# Changing a minibinder against a Mycenaceae BTB domain-containing protein

Target, a BTB domain-containing protein from Mycenaceae (possibly one domain of it): MSDSPPPAKRQRPDDQEIVRSEVWYDDGSVVLQASATQFRVHWSVLSSHSSFFRDMQGLSQPQDEPKVEGCPIVELPDSAQDVETVLKALYNPFLFAKKSLPLSVIASHIRLGRKYDMKEFLQTMVQRLADEHPQTLEEYGILIDLLAVVRENNLFALLPSAYLRVMLSSTQYKPIF

Starting minibinder: MFSFWSAYIQLLHAADQGADLDEVERRLREIARQHRDRGGDDDYDARVERAIQRILREARERQAARRRRR

A model of the two together, with the target as the first chain:
């Protein structure tokens, strides 16, 4: 009885199941990947909003790097949900502006806006934080945590109205006493 | 191996989490050196240096501000 060896499956690509987000443009020039989710988007859109991606685009890429449909892959450490919602906001700002946002979404947008140096986007999200969420007490805990991050990162000028409301209610927070 | 872009982003993330910036700089320069032959030229080295200094400058400012507010 001859026993054929098991086929060598050494060319399996990846144990993770890669999925494509609905944020996928067939004419895109770069693939962002967050966890197992890929987004095909345009360098020009990223660069118009982010000085970090604009500077990074000027770096050459190795020829032997993996590609998806001819696009280089850029891996992000952020959650796929956060990346998706930010990209949707960048690509459809008219629709994005028409609906109020949950505080958790604004918080993720502030974090990513700072990380990738999207100054106008960050400024917009800070303004929306001040307009949409300072009026309910249930949101003050999240607001205080966000303002602590903004304080630690020297972004006070971006949050004058929201910071003022937190200072006016700082006795509710009681972090020192 | 991660692309140079992906490695830069991972090190930016580590710097935001409070990693030792001297170690972040060493790792950025090592990655840039390893990738130089794949696409480097005189302009490549200058662009890499500017990107590294941008990341480190911003991270230093952020960490220094944290220390002043404590």
């Amino acid at each position: 009885m001859s026993d054929s060896p098991p086929p060598a499956k050494r060319q399996r690509p990846d144990d993770q199941e890669i999925v494509r987000s609905e944020v996928w443009y067939d004419d895109g020039s770069v693939v962002l990947q967050a966890s197992a989710t890929q987004f095909r988007v345009h360098w020009s859109v990223l660069s118009s909003h982010s000085s970090f991606f604009r500077d990074m685009q000027g770096l050459s890429q190795p020829q032997d790097e993996p590609k998806v449909e001819g696009c280089p892959i850029v891996e992000l450490p952020d959650s796929a949900q956060d990346v998706e919602t930010v990209l949707k906001a960048l690509y459809n700002p008219f629709l994005f502006a028409k609906k109020s946002l949950p505080l958790s979404v604004i918080a993720s947008h502030i974090r990513l806006g700072r990380k990738y140096d999207m100054k106008e986007f960050l400024q917009t999200m800070v303004q929306r934080l001040a307009d949409e969420h300072p009026q309910t007490l249930e949101e003050y805990g999240i607001l205080i945590d966000l303002l602590a991050v903004v304080r630690e990162n020297n972004l006070f000028a971006l949050l004058p109205s929201a910071y003022l409301r937190v200072m006016l209610s700082s006795t509710q927070y009681k972090p020192i006493f | 191996m991660f692309s140079f872009w992906s490695a830069y982003i991972q090190l930016l993330h580590a710097a935001d989490q409070g990693a030792d910036l001297d170690e972040v700089e060493r790792r950025l320069r090592e990655i840039a050196r390893q990738h130089r032959d794949r696409g480097g030229d005189d302009d490549y080295d200058a662009r890499v240096e500017r990107a590294i200094q941008r990341i480190l400058r911003e991270a230093r400012e952020r960490q220094a501000a944290r220390r002043r507010r404590r």

Every structure and binding effect described here was predicted by computation, not measured.

## Step 1: S6N + I9V

S6N + I9V came out far ahead in the prediction and became the incumbent. The starting design could not be placed reliably on the target. Now, from the binder's first helix, N6 hydrogen-bonded to the backbone of target E75, and V9 lay against target F52 and L76. An amide suits an exposed strand edge and valine a hydrophobic patch, but neither can be credited alone.

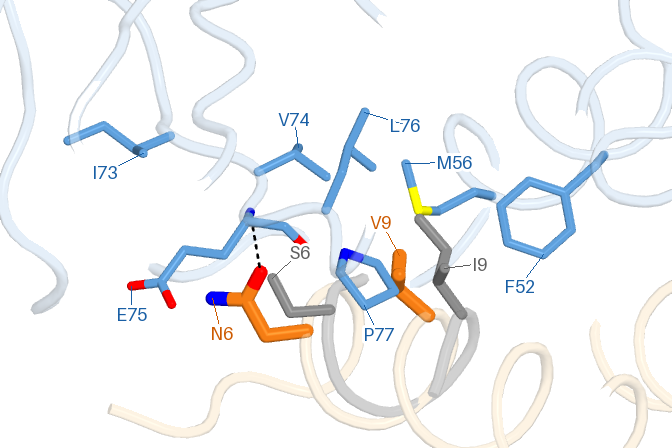
S6N + I9V near target F52, E75 and L76, with old side chains gray, new ones orange and target residues blue. The close-ups each come from a single predicted structure, whose polar contacts are dashed; the text counts only contacts that most of the models share.

## Step 2: W5R + E58L + R69A

W5R + E58L + R69A gave a better predicted binder, and all three were kept. Tryptophan had spread across target W43, M56 and several neighbours. Arginine covered fewer residues but hydrogen-bonded to the backbone of target M56, Q57 and L59, a natural role for a side chain with several donors. In the binder's third helix, L58 rested on target D117, while A69 made no lasting contact. Their separate contributions are unknown.

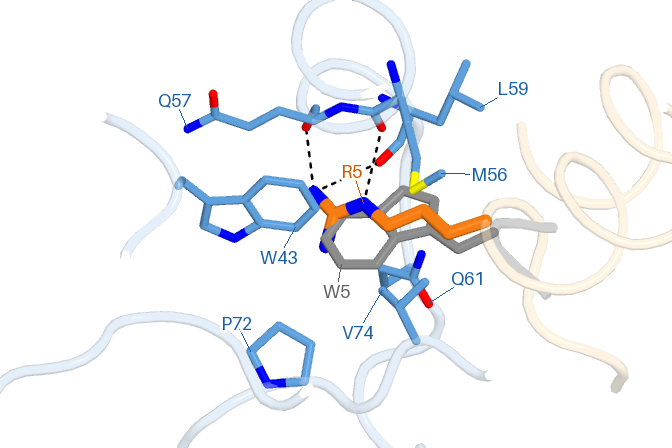
W5R beside target W43, M56, Q57 and L59.

## Step 3: F4L + R38I

F4L + R38I was predicted to be damaging, so the incumbent stayed. Leucine touched target L59 as phenylalanine had, and second-helix I38 settled on target P62, which arginine had only grazed. Binder A65 lost target E152, but the contacts offer no clear explanation.

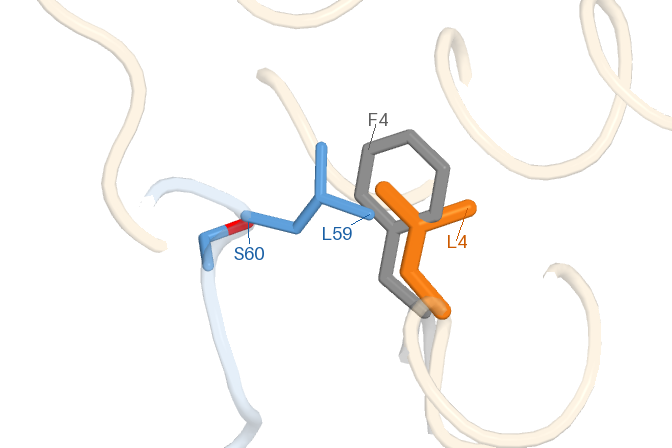
F4L near target L59 and S60.

## Step 4: F4I

F4I came out ahead in the prediction and was carried forward. Position 4 still met target L59, now joined there by binder Y44 and V48. Binder R54 gained target F52, although Y8, V9 and A65 each lost a contact. The smaller, branched side chain may have let the third helix close around that loop leucine.

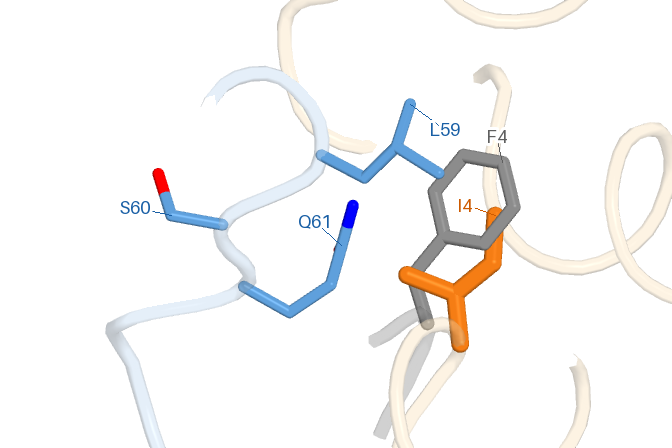
F4I near target L59, S60 and Q61.

## Step 5: H13M

H13M made a far poorer predicted binder and was dropped. Histidine, in the first helix, had touched target P77 and hydrogen-bonded to target K115. Methionine touched both but formed no hydrogen bond. Binder L12 also lost target Y116, and binder R54 and I55 lost target F52, suggesting that the polar link helped seat the surrounding residues.

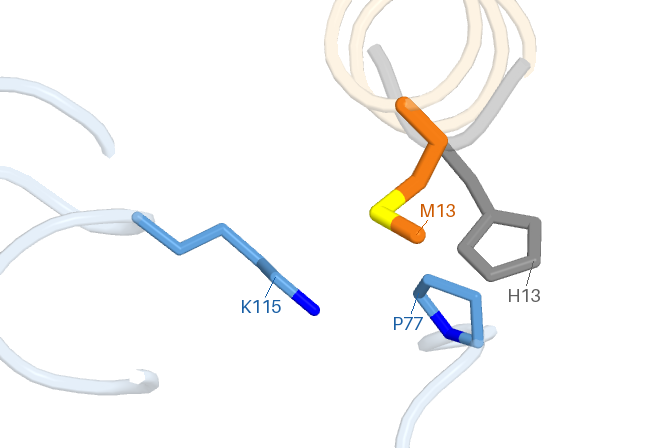
H13M beside target P77 and K115.

## Step 6: L12M

With L12M, the design fell far behind the incumbent in the prediction. Both side chains reached from the first helix to target F52, K115 and Y116, so their partners do not explain the gap. Binder R54 did lose target F52. Leucine's compact, branched shape may fit this spot more closely than flexible methionine.

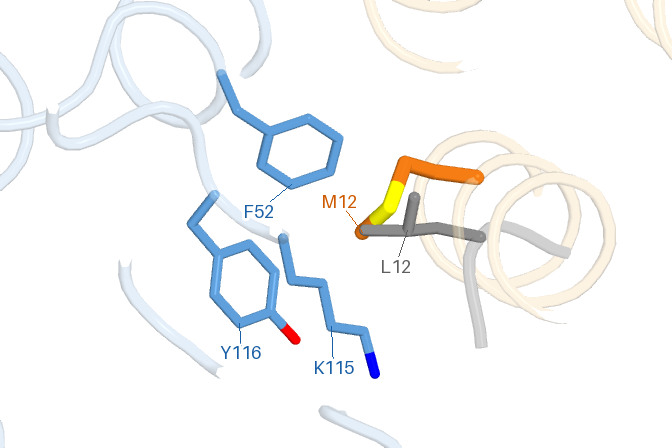
L12M among target F52, K115 and Y116.

## Step 7: I4T + E61D

I4T + E61D was predicted to be damaging and was not kept. Threonine still touched target L59, but binder V48 no longer did. Third-helix D61 lay against target E152, which glutamate had only brushed. A weakened hydrophobic cluster or the meeting of two acids could be responsible.

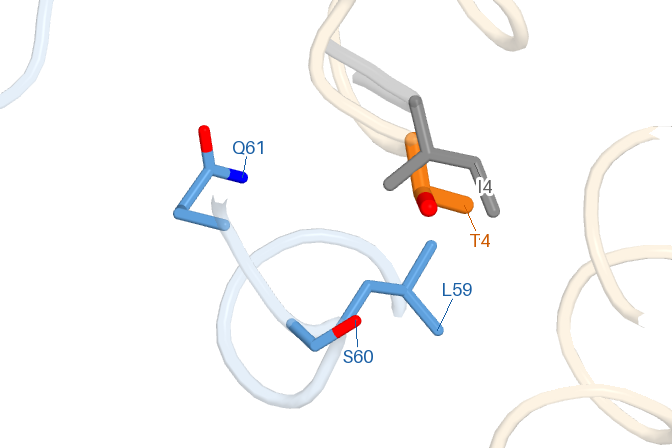
I4T near target L59, S60 and Q61.

## Step 8: Y44E

Y44E was predicted to be advantageous, giving a new incumbent. Tyrosine, early in the third helix, had touched target L59 and hydrogen-bonded to target Q61. Glutamate kept L59 and instead bonded to both the backbone and side chain of target S60, which binder H35 now bonded to as well. A carboxylate can accept several hydrogen bonds, so it probably secured this loop better.

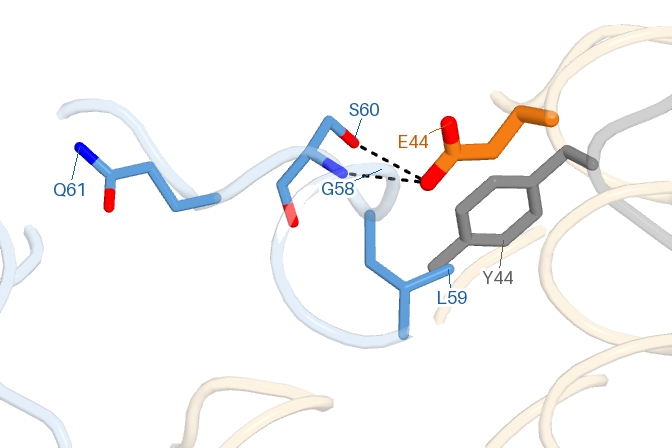
Y44E beside target L59, S60 and Q61.

## Step 9: H13M + E44D

H13M + E44D came out far behind in the prediction, leaving the incumbent in place. The hydrogen bond to target K115 vanished again, and aspartate, one carbon shorter than glutamate, made no stable target contact. Binder R57 also lost its salt bridge to target D117. Since H13M was costly alone, the cost of E44D is uncertain.

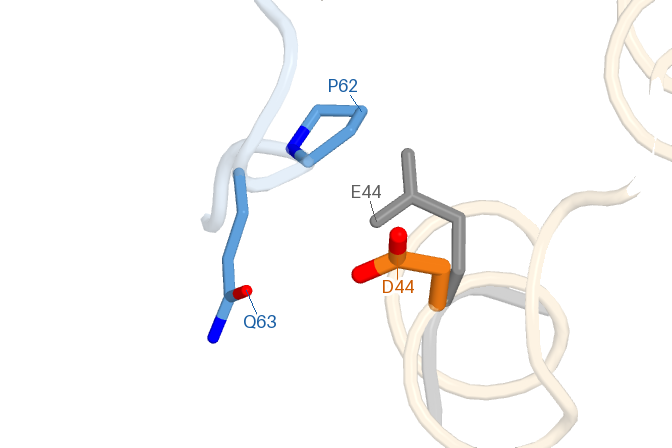
E44D near target P62 and Q63, with the old binder laid onto the new pose.

## Step 10: H13V + D16Y + R50Y

A far poorer predicted binder resulted from H13V + D16Y + R50Y, and it was set aside. Valine kept target P77 but could not hydrogen-bond to target K115. Binder Y16 took over aspartate's contact with that lysine, without the complementary charge, and binder Y50 lay on target D55. Binder L12 lost target K115 and Y116. The pattern resembled H13M, though the tyrosines may share the blame.

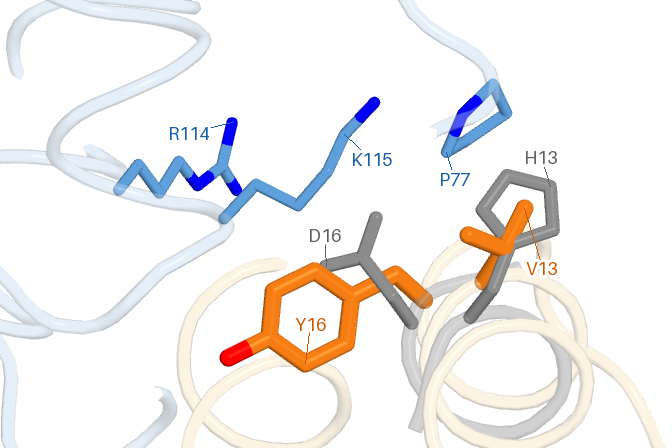
H13V + D16Y near target P77, R114 and K115.

## Step 11: R38K + R62E

R38K + R62E was predicted to be tolerated, with no clear gain, so the incumbent remained. Binder K38 had no persistent contact. In the third helix, E62 replaced a like-charge approach to target R114 with a salt bridge, but gave up a hydrogen bond to the backbone of target F177. Those effects may have cancelled.

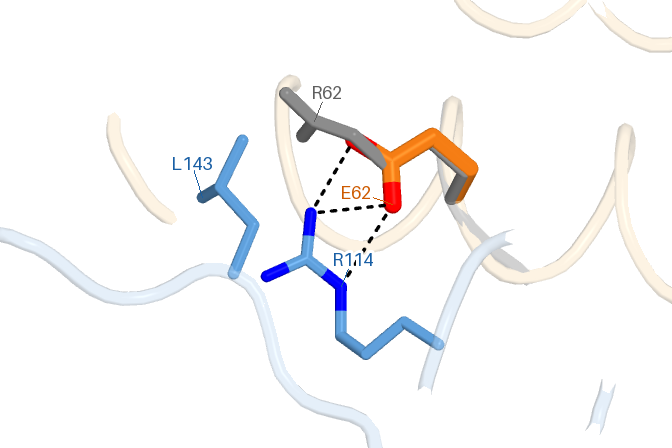
R62E near target R114 and L143, with the old binder laid onto the new pose.

## Step 12: S3Y + E61N + R68F

S3Y + E61N + R68F came out about level in the prediction and was not adopted. Near the binder's N-terminus, Y3 traded a hydrogen bond to target E65 for broader loop contact and a bond to the backbone of target D64. Binder N61 removed a like-charge pairing with target E152. Binder F68 lay on target L147 and I176, whereas arginine had faced target R151. These attractive-looking swaps brought no net benefit.

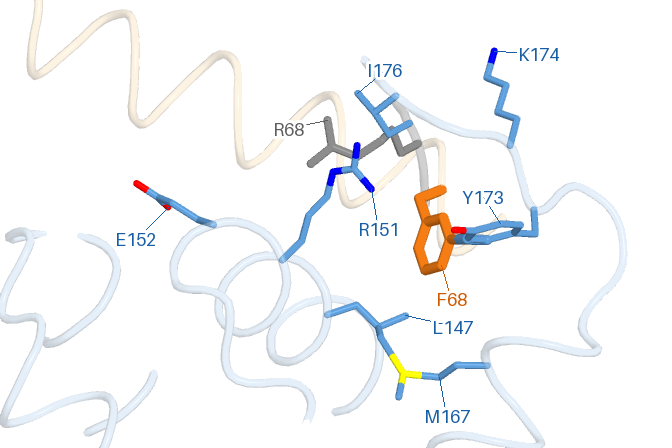
R68F near target L147, R151 and I176.

## Step 13: L12F

L12F was predicted to be severely damaging and was discarded. The ring met the same target residues, F52, K115 and Y116, but binder I55 lost target F52 and binder D16 lost target K115. Its bulk may have displaced these neighbours. As with methionine, being hydrophobic was apparently not enough.

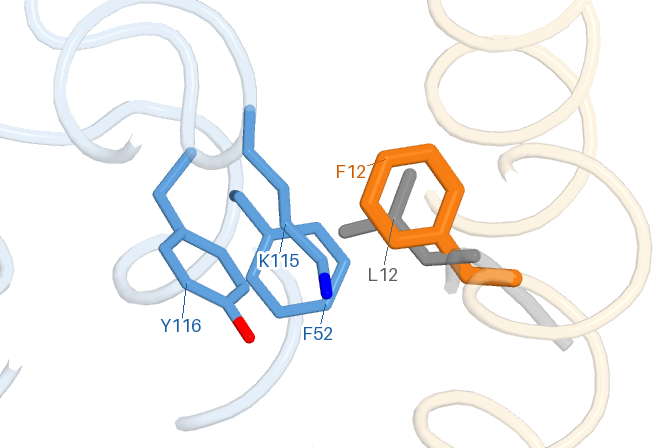
L12F among target F52, K115 and Y116.

## Step 14: V9T + L12F

The prediction put V9T + L12F far behind the incumbent. Threonine, which replaces one of valine's methyl groups with a hydroxyl, kept target F52 but lost target L76. Binder F12 missed target Y116. Because L12F was so costly alone, this step says little about threonine.

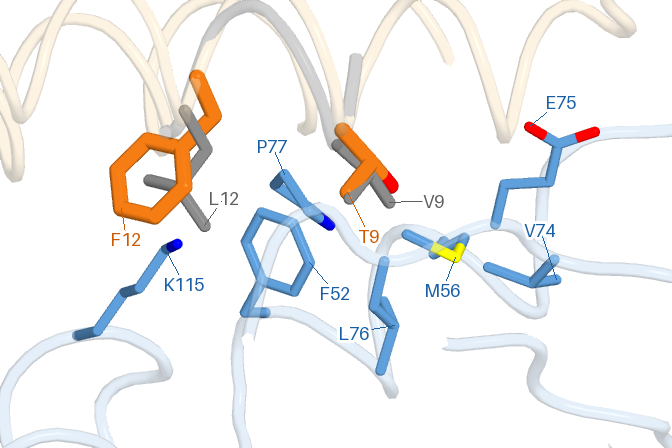
V9T + L12F near target F52, L76 and K115.

## Step 15: R54K + R68Q

R54K + R68Q yielded a poorer predicted binder and was left out. Third-helix R54 had hydrogen-bonded to target S51, lain on target F52 and formed salt bridges with target D55 and D117. Lysine retained only the S51 and D55 links, while binder Q68 scarcely reached target R151. Arginine's broad guanidinium group probably spans the two acids better, although R68Q may have contributed.

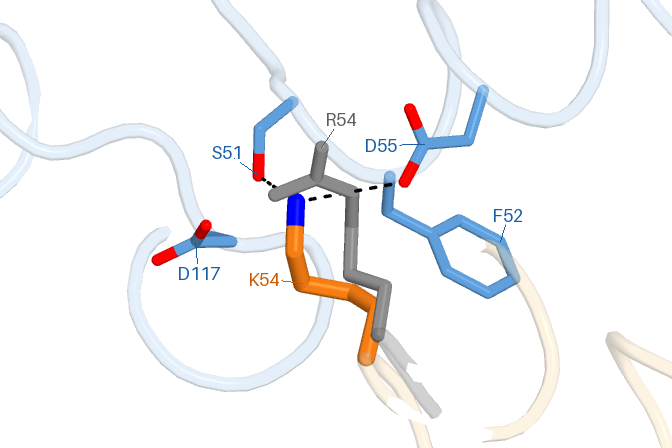
R54K among target S51, F52, D55 and D117.

## Step 16: N6F + L12F

N6F + L12F was predicted to be heavily damaging, and the incumbent stood. Asparagine had hydrogen-bonded to the backbone of target I73 and E75, whereas phenylalanine at position 6 found no steady partner. Binder F12 again missed target Y116, and binder I4, R5 and V9 each lost a contact. The harm from N6F cannot be separated from that of L12F.

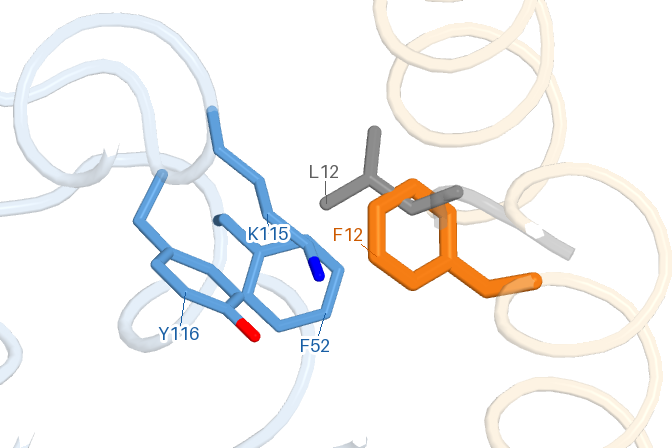
L12F near target F52, K115 and Y116.

## Step 17: R54H

R54H came out far behind in the prediction and was dropped. Histidine hydrogen-bonded to target S51 and D55, but lost target F52 and both salt bridges. Binder R57 also lost its bridge to target D117. Shorter and mostly uncharged, histidine seems to lack what this acidic patch needs.

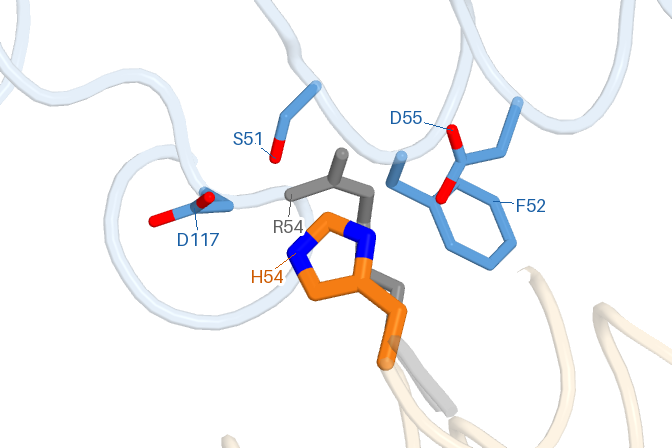
R54H among target S51, F52, D55 and D117.

## What the target wants from a binder

The best design was the incumbent from step 8, carrying F4I + W5R + S6N + I9V + Y44E + E58L + R69A. It was a far better predicted binder than the start, with a confidently modelled interface.

Final minibinder: MFSIRNAYVQLLHAADQGADLDEVERRLREIARQHRDRGGDDDEDARVERAIQRILRLARERQAARRRAR

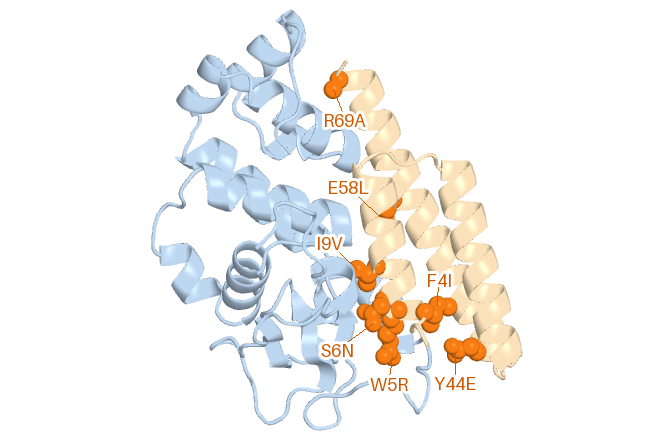
The final complex, with the target pale blue, the binder pale orange and side chains that differ from the start as orange spheres.

The predictions favor a binder whose first and third helices carry the interface. Single changes give the firmest evidence: leucine at 12 against target F52, K115 and Y116; histidine at 13 bonding to target K115; arginine at 54 bridging target D55 and D117; isoleucine at 4 on target L59; and glutamate at 44 holding target S60. Binder R5 and N6, which bond to target backbone, and V9, on target F52 and L76, are supported only as parts of combined changes.

The predictions argue against methionine or phenylalanine at binder position 12, a nonpolar residue at 13, and histidine or probably lysine at 54. Relieving like-charge contacts at binder positions 61, 62 and 68 brought no net gain in the combinations tried, so they favor preserving the close fit and polar links around target F52 and K115 first.